# Mutational analysis of a nanobody against a THUMP domain

The target was the THUMP domain of a probable tRNA sulfurtransferase from Lacticaseibacillus casei. The site comprised a helical surface, with both nonpolar and acidic side chains, and its flanking loops.

Target sequence: DQVMARLSQVFGIQNFSPSIAVEKDMDKVHAVALQLMNETAPKGISYKVNTRRSDHDFALDTNAMNLDLGDYLTDKRPDLVVKMHQPDMILRVEVRREAIYLSTKT

Starting nanobody (VHH) sequence: EVQLVESGGGLVQPGGSLTLSCAASGFTISSNIMAWYRQAPGKKRELVAGVASDGTAFYMDSVKGRFTISRDNAKNSVYLQMNSLRAEDTAVYYCAAVDEDYYTKFYWGQGTLVTVSS

The predicted pose of the binder on its target:
């Protein structure tokens, strides 16, 4: 907690949220992504969805994940601005065999 | 004038097949993702499938194995082959042009209706 805050202040290291493990069900991924963005994303900031996959057998590939989550978040948070170059925030999505992990990074 | 014009919709029995087409004019599709979305009555428009500029196709889980998306950059067109159709596939299907860097849907078609009913 304090160590993370100090590192962020000293070297301009981007702030992290802890990763949240979510079942591999897109309705549940949507709900947790929205909750996380509501907790961490101020009104009107720019963001992008950045998906990585270590589970290549998962049904949705990177483009599908990015589009689906982007569509959902735009619907629920129309104040947010998608920006791939130098966004204010990144919603990180990591698709592993056991779960999908979500976090935000500034 | 930029247009995306969908065609090929219609009434089909469960288990049947349809091919949807989307012809683009006023811009060239070669550098972007082309995607199909659908909107069932009373529901939000949802992603169905897409194909990146390099030809890589991707599908939502509900249609994977039944639908095939393809693009023909020479004809400035994209296609959706829909097999093993089910009642829940009933929707208006929309073609969209999507920016590969920003994932912005910058053009939409007017839609073509697919009804799957016995």
């Amino acid at each position: 907690d304090q160590v993370m805050a100090r590192l962020s202040q000293v070297f301009g290291i981007q702030n992290f949220s802890p990763s949240i493990a979510v079942e591999k069900d897109m309705d549940k991924v949507h709900a947790v992504a929205l909750q996380l963005m509501n907790e961490t994303a101020p009104k009107g900031i720019s963001y992008k969805v950045n998906t990585r996959r270590s589970d290549h057998d998962f049904a949705l590939d990177t483009n599908a994940m990015n589009l689906d989550l982007g569509d959902y978040l735009t619907d629920k948070r129309p104040d947010l601005v998608v920006k791939m170059h130098q966004p204010d925030m990144i919603l990180r999505v990591e698709v592993r065999r056991e779960a999908i992990y979500l976090s935000t990074k500034t | 004038e930029v247009q995306l014009v969908e065609s090929g919709g219609g009434l089909v029995q469960p288990g049947g097949s349809l091919t949807l087409s989307c012809a683009a004019s006023g811009f060239t599709i070669s550098s972007n993702i082309m995607a199909w979305y659908r909107q069932a009555p009373g529901k939000k428009r949802e992603l169905v499938a897409g194909v990146a500029s390099d030809g890589t196709a991707f599908y939502m889980d509900s249609v994977k194995g039944r639908f095939t998306i393809s693009r023909d950059n020479a004809k400035n067109s994209v296609y959706l082959q829909m097999n093993s159709l089910r009642a829940e596939d009933t929707a208006v299907y929309y073609c969209a042009a999507v920016d590969e860097d920003y994932y912005t849907k910058f053009y939409w078609g007017q839609g073509t209706l697919v009804t799957v009913s016995s």

All structures and changes in binding were computed, not measured. Numbering is sequential along each chain and follows no antibody scheme.

In the starting model, binder Leu47, Phe58 and Tyr103 gathered around target Leu67. Binder Tyr37 and Lys105 engaged target Asp71, while binder Lys44 paired with target Asp75. All mutations were in the binder, and each mutant was built on and compared with the current lead, initially the starting nanobody.

(1) Y102T/Y103F replaced two CDR3 tyrosines. Tyr102 had rested against target Met84, while Tyr103 had hydrogen-bonded to target Asn63 and contacted Asn66 and Leu67. Binding was evaluated for the pair, which was predicted to help, and this mutant became the current lead. Thr102 met target Val82, and Phe103 lay across target Asn63, Asn66 and Leu67. The hydrogen bond thus seemed dispensable, although neither mutation could be credited alone.

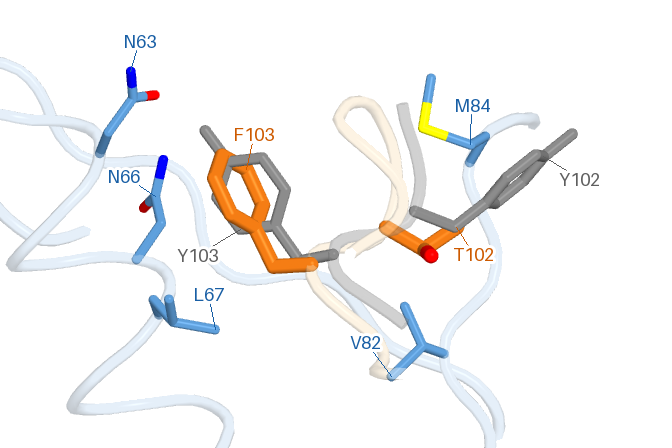
Y102T/Y103F near target Asn63, Leu67, Val82 and Met84, with old side chains gray, new ones orange and target residues blue. Throughout, dashed lines are the polar contacts of just the one model drawn; only those that persist from model to model count as bonds in the text.

(2) N32Y/D101E altered Asn32 in CDR1, which had no stable target contact, and Asp101 in CDR3, which grazed target Met84. The variant's predicted engagement with the target faded, and it was set aside. Tyr32 gained no lasting contact and Glu101 still only brushed Met84, so the contacts did not explain the decline.

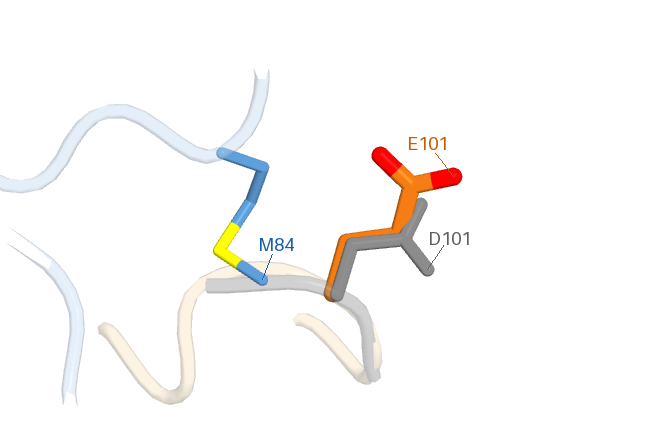
D101E beside target Met84.

(3) V98L/K105T changed Val98, in marginal contact with target Leu67, and Lys105, the CDR3 salt-bridge partner of target Asp71. The variant showed greatly reduced predicted binding and could not be placed reliably on the target. Threonine cannot form an ion pair, a plausible cause, though the larger Leu98 may have contributed.

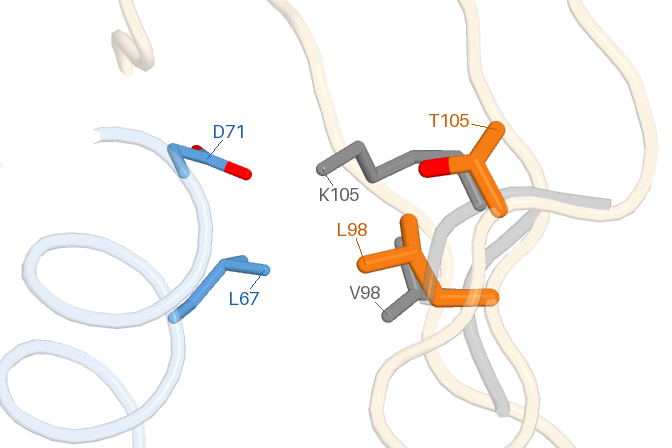
V98L/K105T overlaid on the lead's pose, with target Leu67 and Asp71.

(4) F103T/K105R replaced the ring covering target Asn63, Asn66 and Leu67, along with the lysine paired with target Asp71. These mutations were predicted to hurt binding severely, and no dependable complex emerged. Since the positive charge was retained, the cause may have been threonine's short reach or arginine's different geometry.

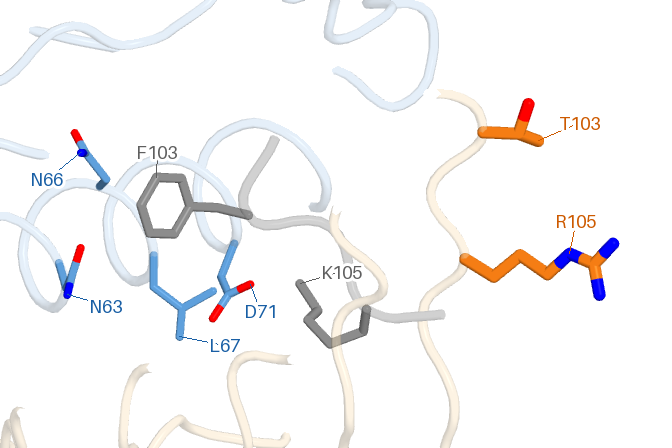
F103T/K105R on the lead's pose, with target Asn63, Asn66, Leu67 and Asp71.

(5) D101K/T104Y reversed the charge of the aspartate near target Met84 and enlarged Thr104, which lay against target Val82. Modelled engagement weakened. Lys101 only skimmed Met84, Tyr104 found no steady partner, and binder Thr102 also lost Val82. The loop may have shifted away from this nonpolar residue without gaining anything in return.

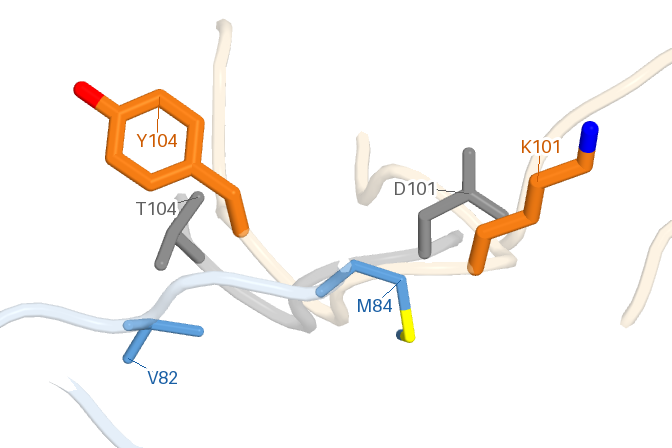
D101K/T104Y with target Val82 and Met84.

(6) F58M/D101E changed Phe58 in CDR2, which spanned target Asp61, Asn63, Ala64 and Leu67, and Asp101 at the edge of target Met84. The variant showed sharply reduced binding in the prediction, with no well-defined bound position. Flexible methionine may substitute poorly for a flat ring, but D101E had also appeared in the weaker mutant 2.

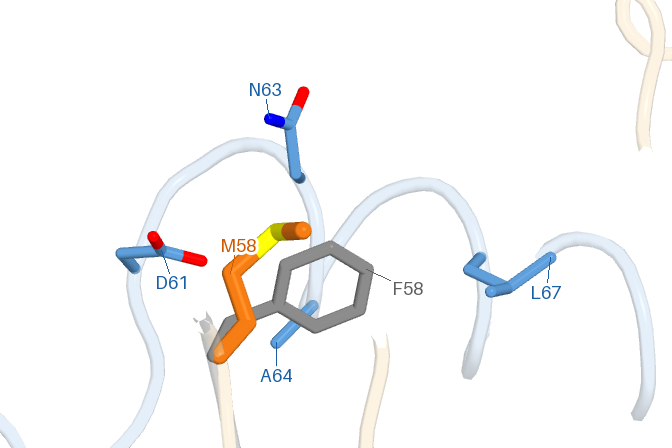
F58M on the lead's pose, with target Asp61, Asn63, Ala64 and Leu67.

(7) F58Y/T104S added a hydroxyl to the ring lying over target Ala64 and Leu67 and removed a methyl from the threonine touching target Val82. Binding was evaluated for this pair, which was computed to hurt it badly. The binder's placement became uncertain. The hydroxyl may have lacked room or a hydrogen-bond partner, although its effect was not isolated.

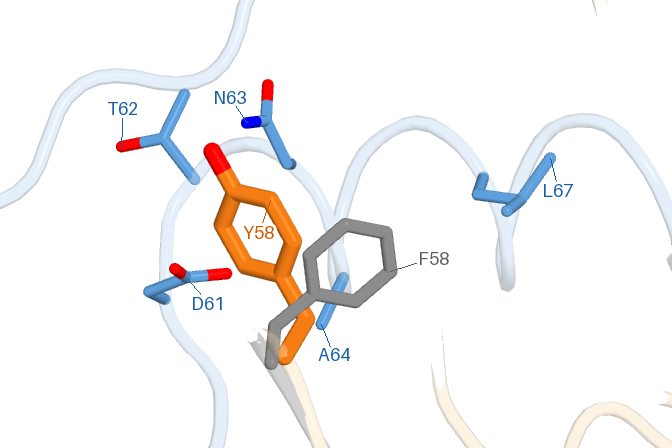
F58Y superimposed on the lead's pose, with target Asp61 through Ala64 and Leu67.

(8) A35T/F58Y combined the same ring change with a mutation of Ala35, a CDR1 residue without stable target contact. Predicted engagement fell steeply, and no reliable binding orientation was found. This added to the suspicion on Tyr58, though branched Thr35 could have disturbed the nanobody's own packing.

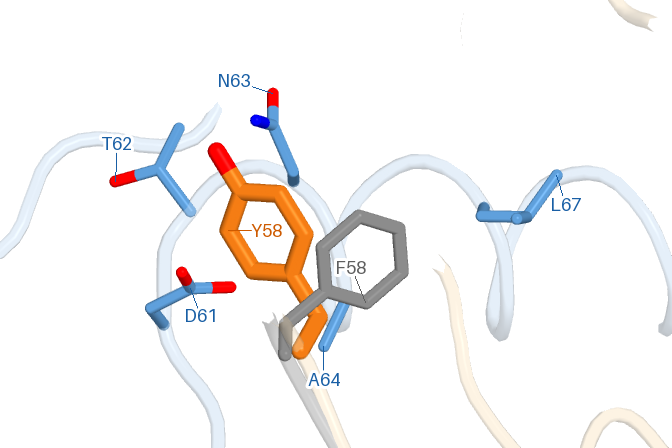
F58Y on the lead's pose, near target Thr62, Asn63, Ala64 and Leu67.

(9) D101Y/K105G replaced the aspartate bordering target Met84 and the lysine bridging to target Asp71. The variant showed much lower predicted binding and gave no trustworthy complex. Glycine offers no charge and adds backbone flexibility, either of which could have mattered, as could the bulk of Tyr101.

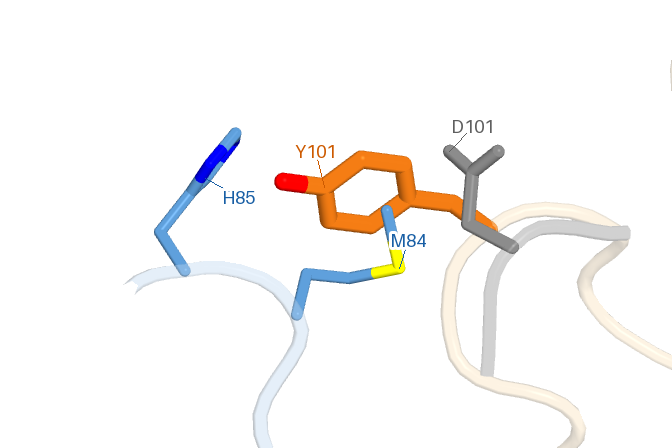
D101Y on the lead's pose, with target Met84 and His85.

(10) F58Y/F103P altered both phenylalanines that contacted target Asn63 and Leu67. The pair was predicted to hurt binding greatly, leaving the bound arrangement unresolved. Proline has little reach and constrains the backbone, so it may have distorted CDR3 on top of any cost from Tyr58.

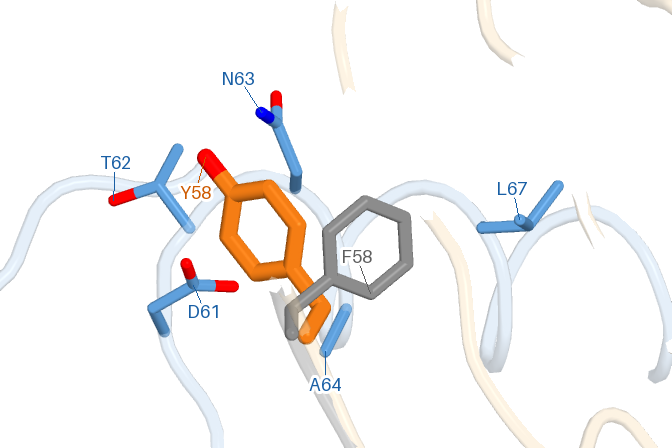
F58Y overlaid on the lead's pose, with target Asp61, Asn63 and Leu67.

(11) T102F/T104W exchanged the two threonines resting on target Val82 for large aromatics. Computed engagement dropped sharply, and the new contacts could not be assigned with confidence. The rings may have crowded this part of the loop, consistent with the results for mutants containing Y102T and T104Y.

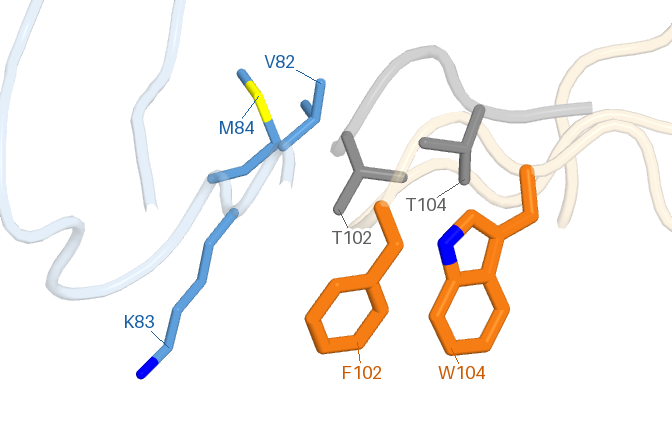
T102F/T104W with target Val82, Lys83 and Met84.

(12) F58Y/D101R modified the ring over target Ala64 and Leu67 and the aspartate grazing target Met84. The variant showed strongly reduced predicted binding, without a credible docked position. F58Y had now fared badly with four different partners, suggesting that the hydroxyl was poorly tolerated, although it was never tested alone.

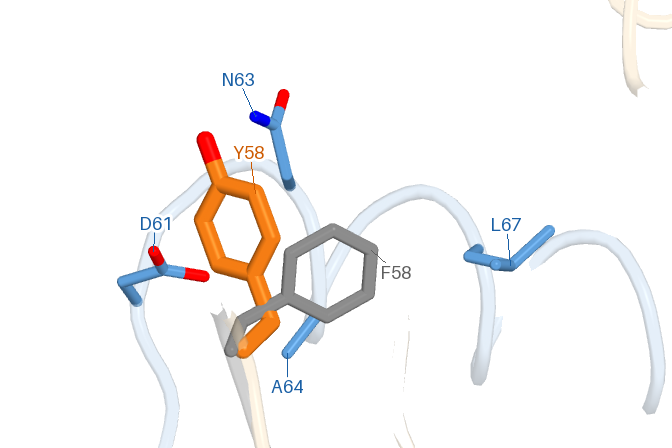
F58Y on the lead's pose, beside target Asp61, Asn63, Ala64 and Leu67.

(13) F103R/T104N replaced the phenylalanine on target Asn63, Asn66 and Leu67 and the threonine on target Val82. Binding was evaluated for the pair, which was predicted to help greatly, and this mutant became the current lead, retaining Thr102. Arg103 stretched across target Leu67, Val82 and Met84, while Asn104 had no stable contact and Thr102 largely withdrew from Val82. Binder Asp101 now formed a backbone-to-backbone hydrogen bond with target Met84, and its side chain bonded to the backbone of Met84 and His85. Binder Tyr59 gained a backbone hydrogen bond to target Asp61, and binder Met60 reached target Ala64. Arginine's long, partly nonpolar side chain may have linked the target's helix and loop, but Asn104 could also have reshaped CDR3.

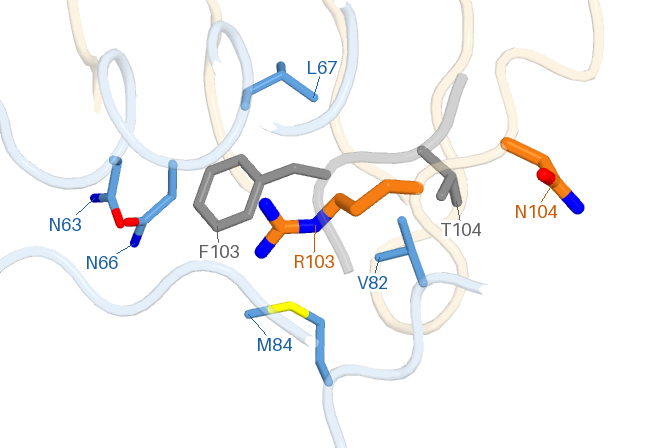
F103R/T104N with target Asn63, Asn66, Leu67, Val82 and Met84.

(14) T102W/R103A enlarged Thr102, now only brushing target Val82, and truncated the arginine spanning target Leu67, Val82 and Met84. Predicted engagement faded drastically, and no convincing complex was obtained. Alanine probably could not cover that surface, and tryptophan may have crowded position 102.

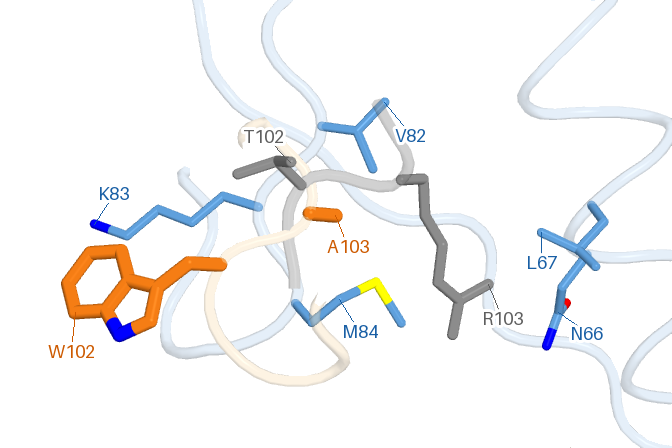
T102W/R103A with target Leu67, Val82, Lys83 and Met84.

(15) D101W/R103S removed the carboxylate bonded to the backbone of target Met84 and His85, together with the arginine lying between target Leu67 and Met84. The variant showed far weaker predicted binding and no settled orientation. Loss of both the polar anchor and the long side chain was a likely reason.

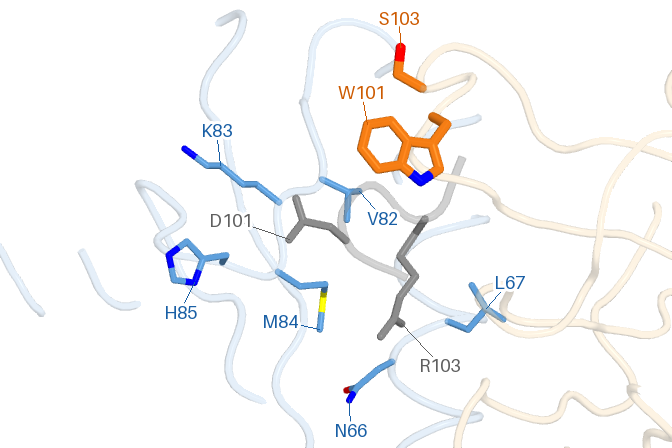
D101W/R103S on the lead's pose, with target Leu67, Val82, Met84 and His85.

(16) A57V/D101M changed Ala57 in CDR2, which lightly touched target Asp61, and the aspartate bonded to target Met84 and His85. These mutations were predicted to hurt binding severely. Val57 remained marginal, and Met101 merely grazed Met84. Binder Arg103 gained contact with target Asn66 and a hydrogen bond to the backbone of target Val49, but binder Leu47, Tyr59 and Met60 lost their respective contacts with target Leu67, Asp61 and Ala64. Losing the carboxylate may have let the whole binder shift, though Val57 could not be excluded as a cause.

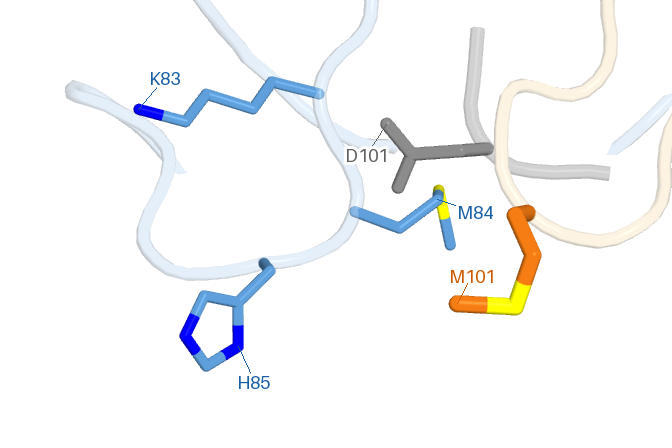
D101M with target Lys83, Met84 and His85.

(17) F58I/D101I put isoleucine in place of both the ring on target Ala64 and Leu67 and the aspartate holding target Met84 and His85. Modelled engagement declined steeply, and the interface could not be defined. A branched aliphatic side chain offers neither a flat face nor hydrogen-bond acceptors, so both positions may have suffered.

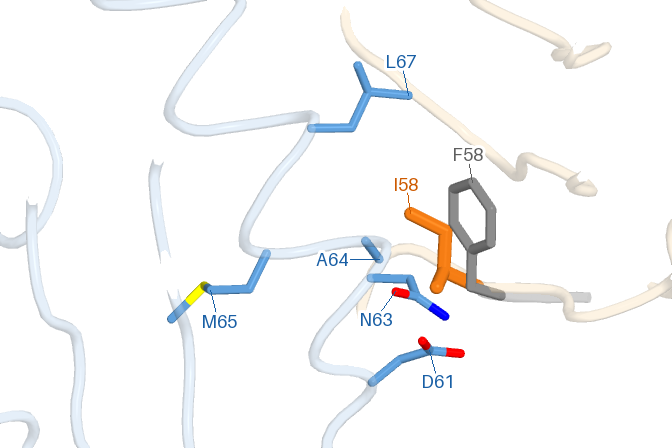
F58I on the lead's pose, with target Asp61, Asn63, Ala64 and Leu67.

(18) D101R/K105N replaced the aspartate bonded to target Met84 and His85 and the lysine paired with target Asp71. The variant showed greatly reduced predicted binding, with no reliable placement. Arginine cannot accept hydrogen bonds as aspartate does, and asparagine is uncharged, so both polar anchors were probably compromised.

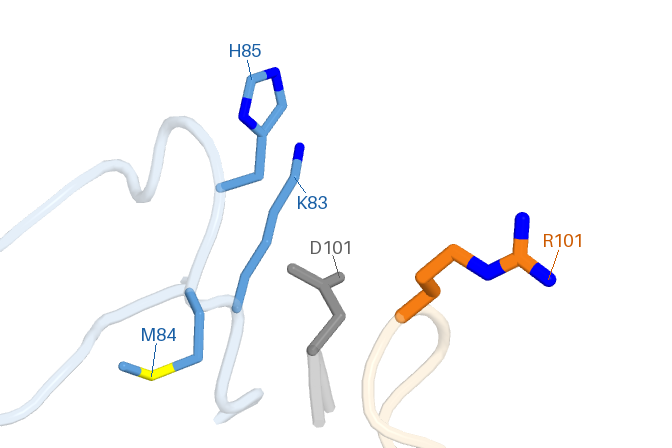
D101R on the lead's pose, with target Lys83, Met84 and His85.

Mutant 13 was the best design overall, carrying Y102T/Y103R/T104N relative to the start. Its predicted binding was far better than that of the starting nanobody, and its interface was modelled with confidence.

Final sequence: EVQLVESGGGLVQPGGSLTLSCAASGFTISSNIMAWYRQAPGKKRELVAGVASDGTAFYMDSVKGRFTISRDNAKNSVYLQMNSLRAEDTAVYYCAAVDEDTRNKFYWGQGTLVTVSS

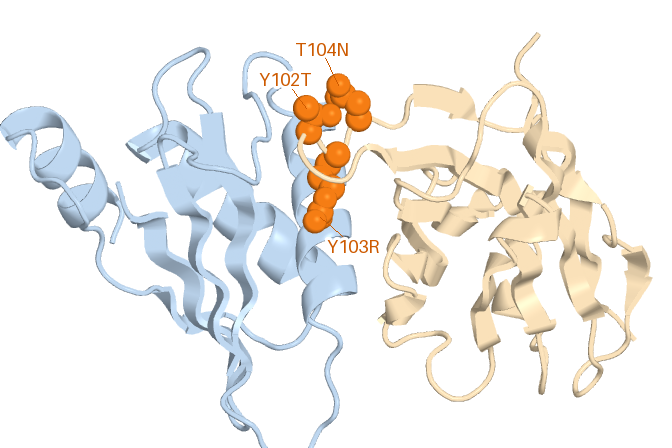
The final complex, with the target pale blue, the binder pale orange and side chains that differ from the start as orange spheres.

The predictions favored a binder that covered target Leu67 and held polar anchors around it. On the binder, this meant a flat, nonpolar Phe58 against the helix, a long Arg103 reaching target Val82 and Met84, a short, acidic Asp101 accepting hydrogen bonds from the target loop's backbone, and a positive Lys105 opposite target Asp71. Binder Tyr37, Lys44, Leu47, Tyr59, Met60 and Lys64 also made contacts but were never varied. Because mutations came in pairs, each positional preference remained an inference. Within that limit, the predictions favored keeping binder positions 102 and 104 small and polar and avoiding aromatics there, short side chains at 103, and replacement of Asp101, Lys105 or Phe58, even by a close chemical relative.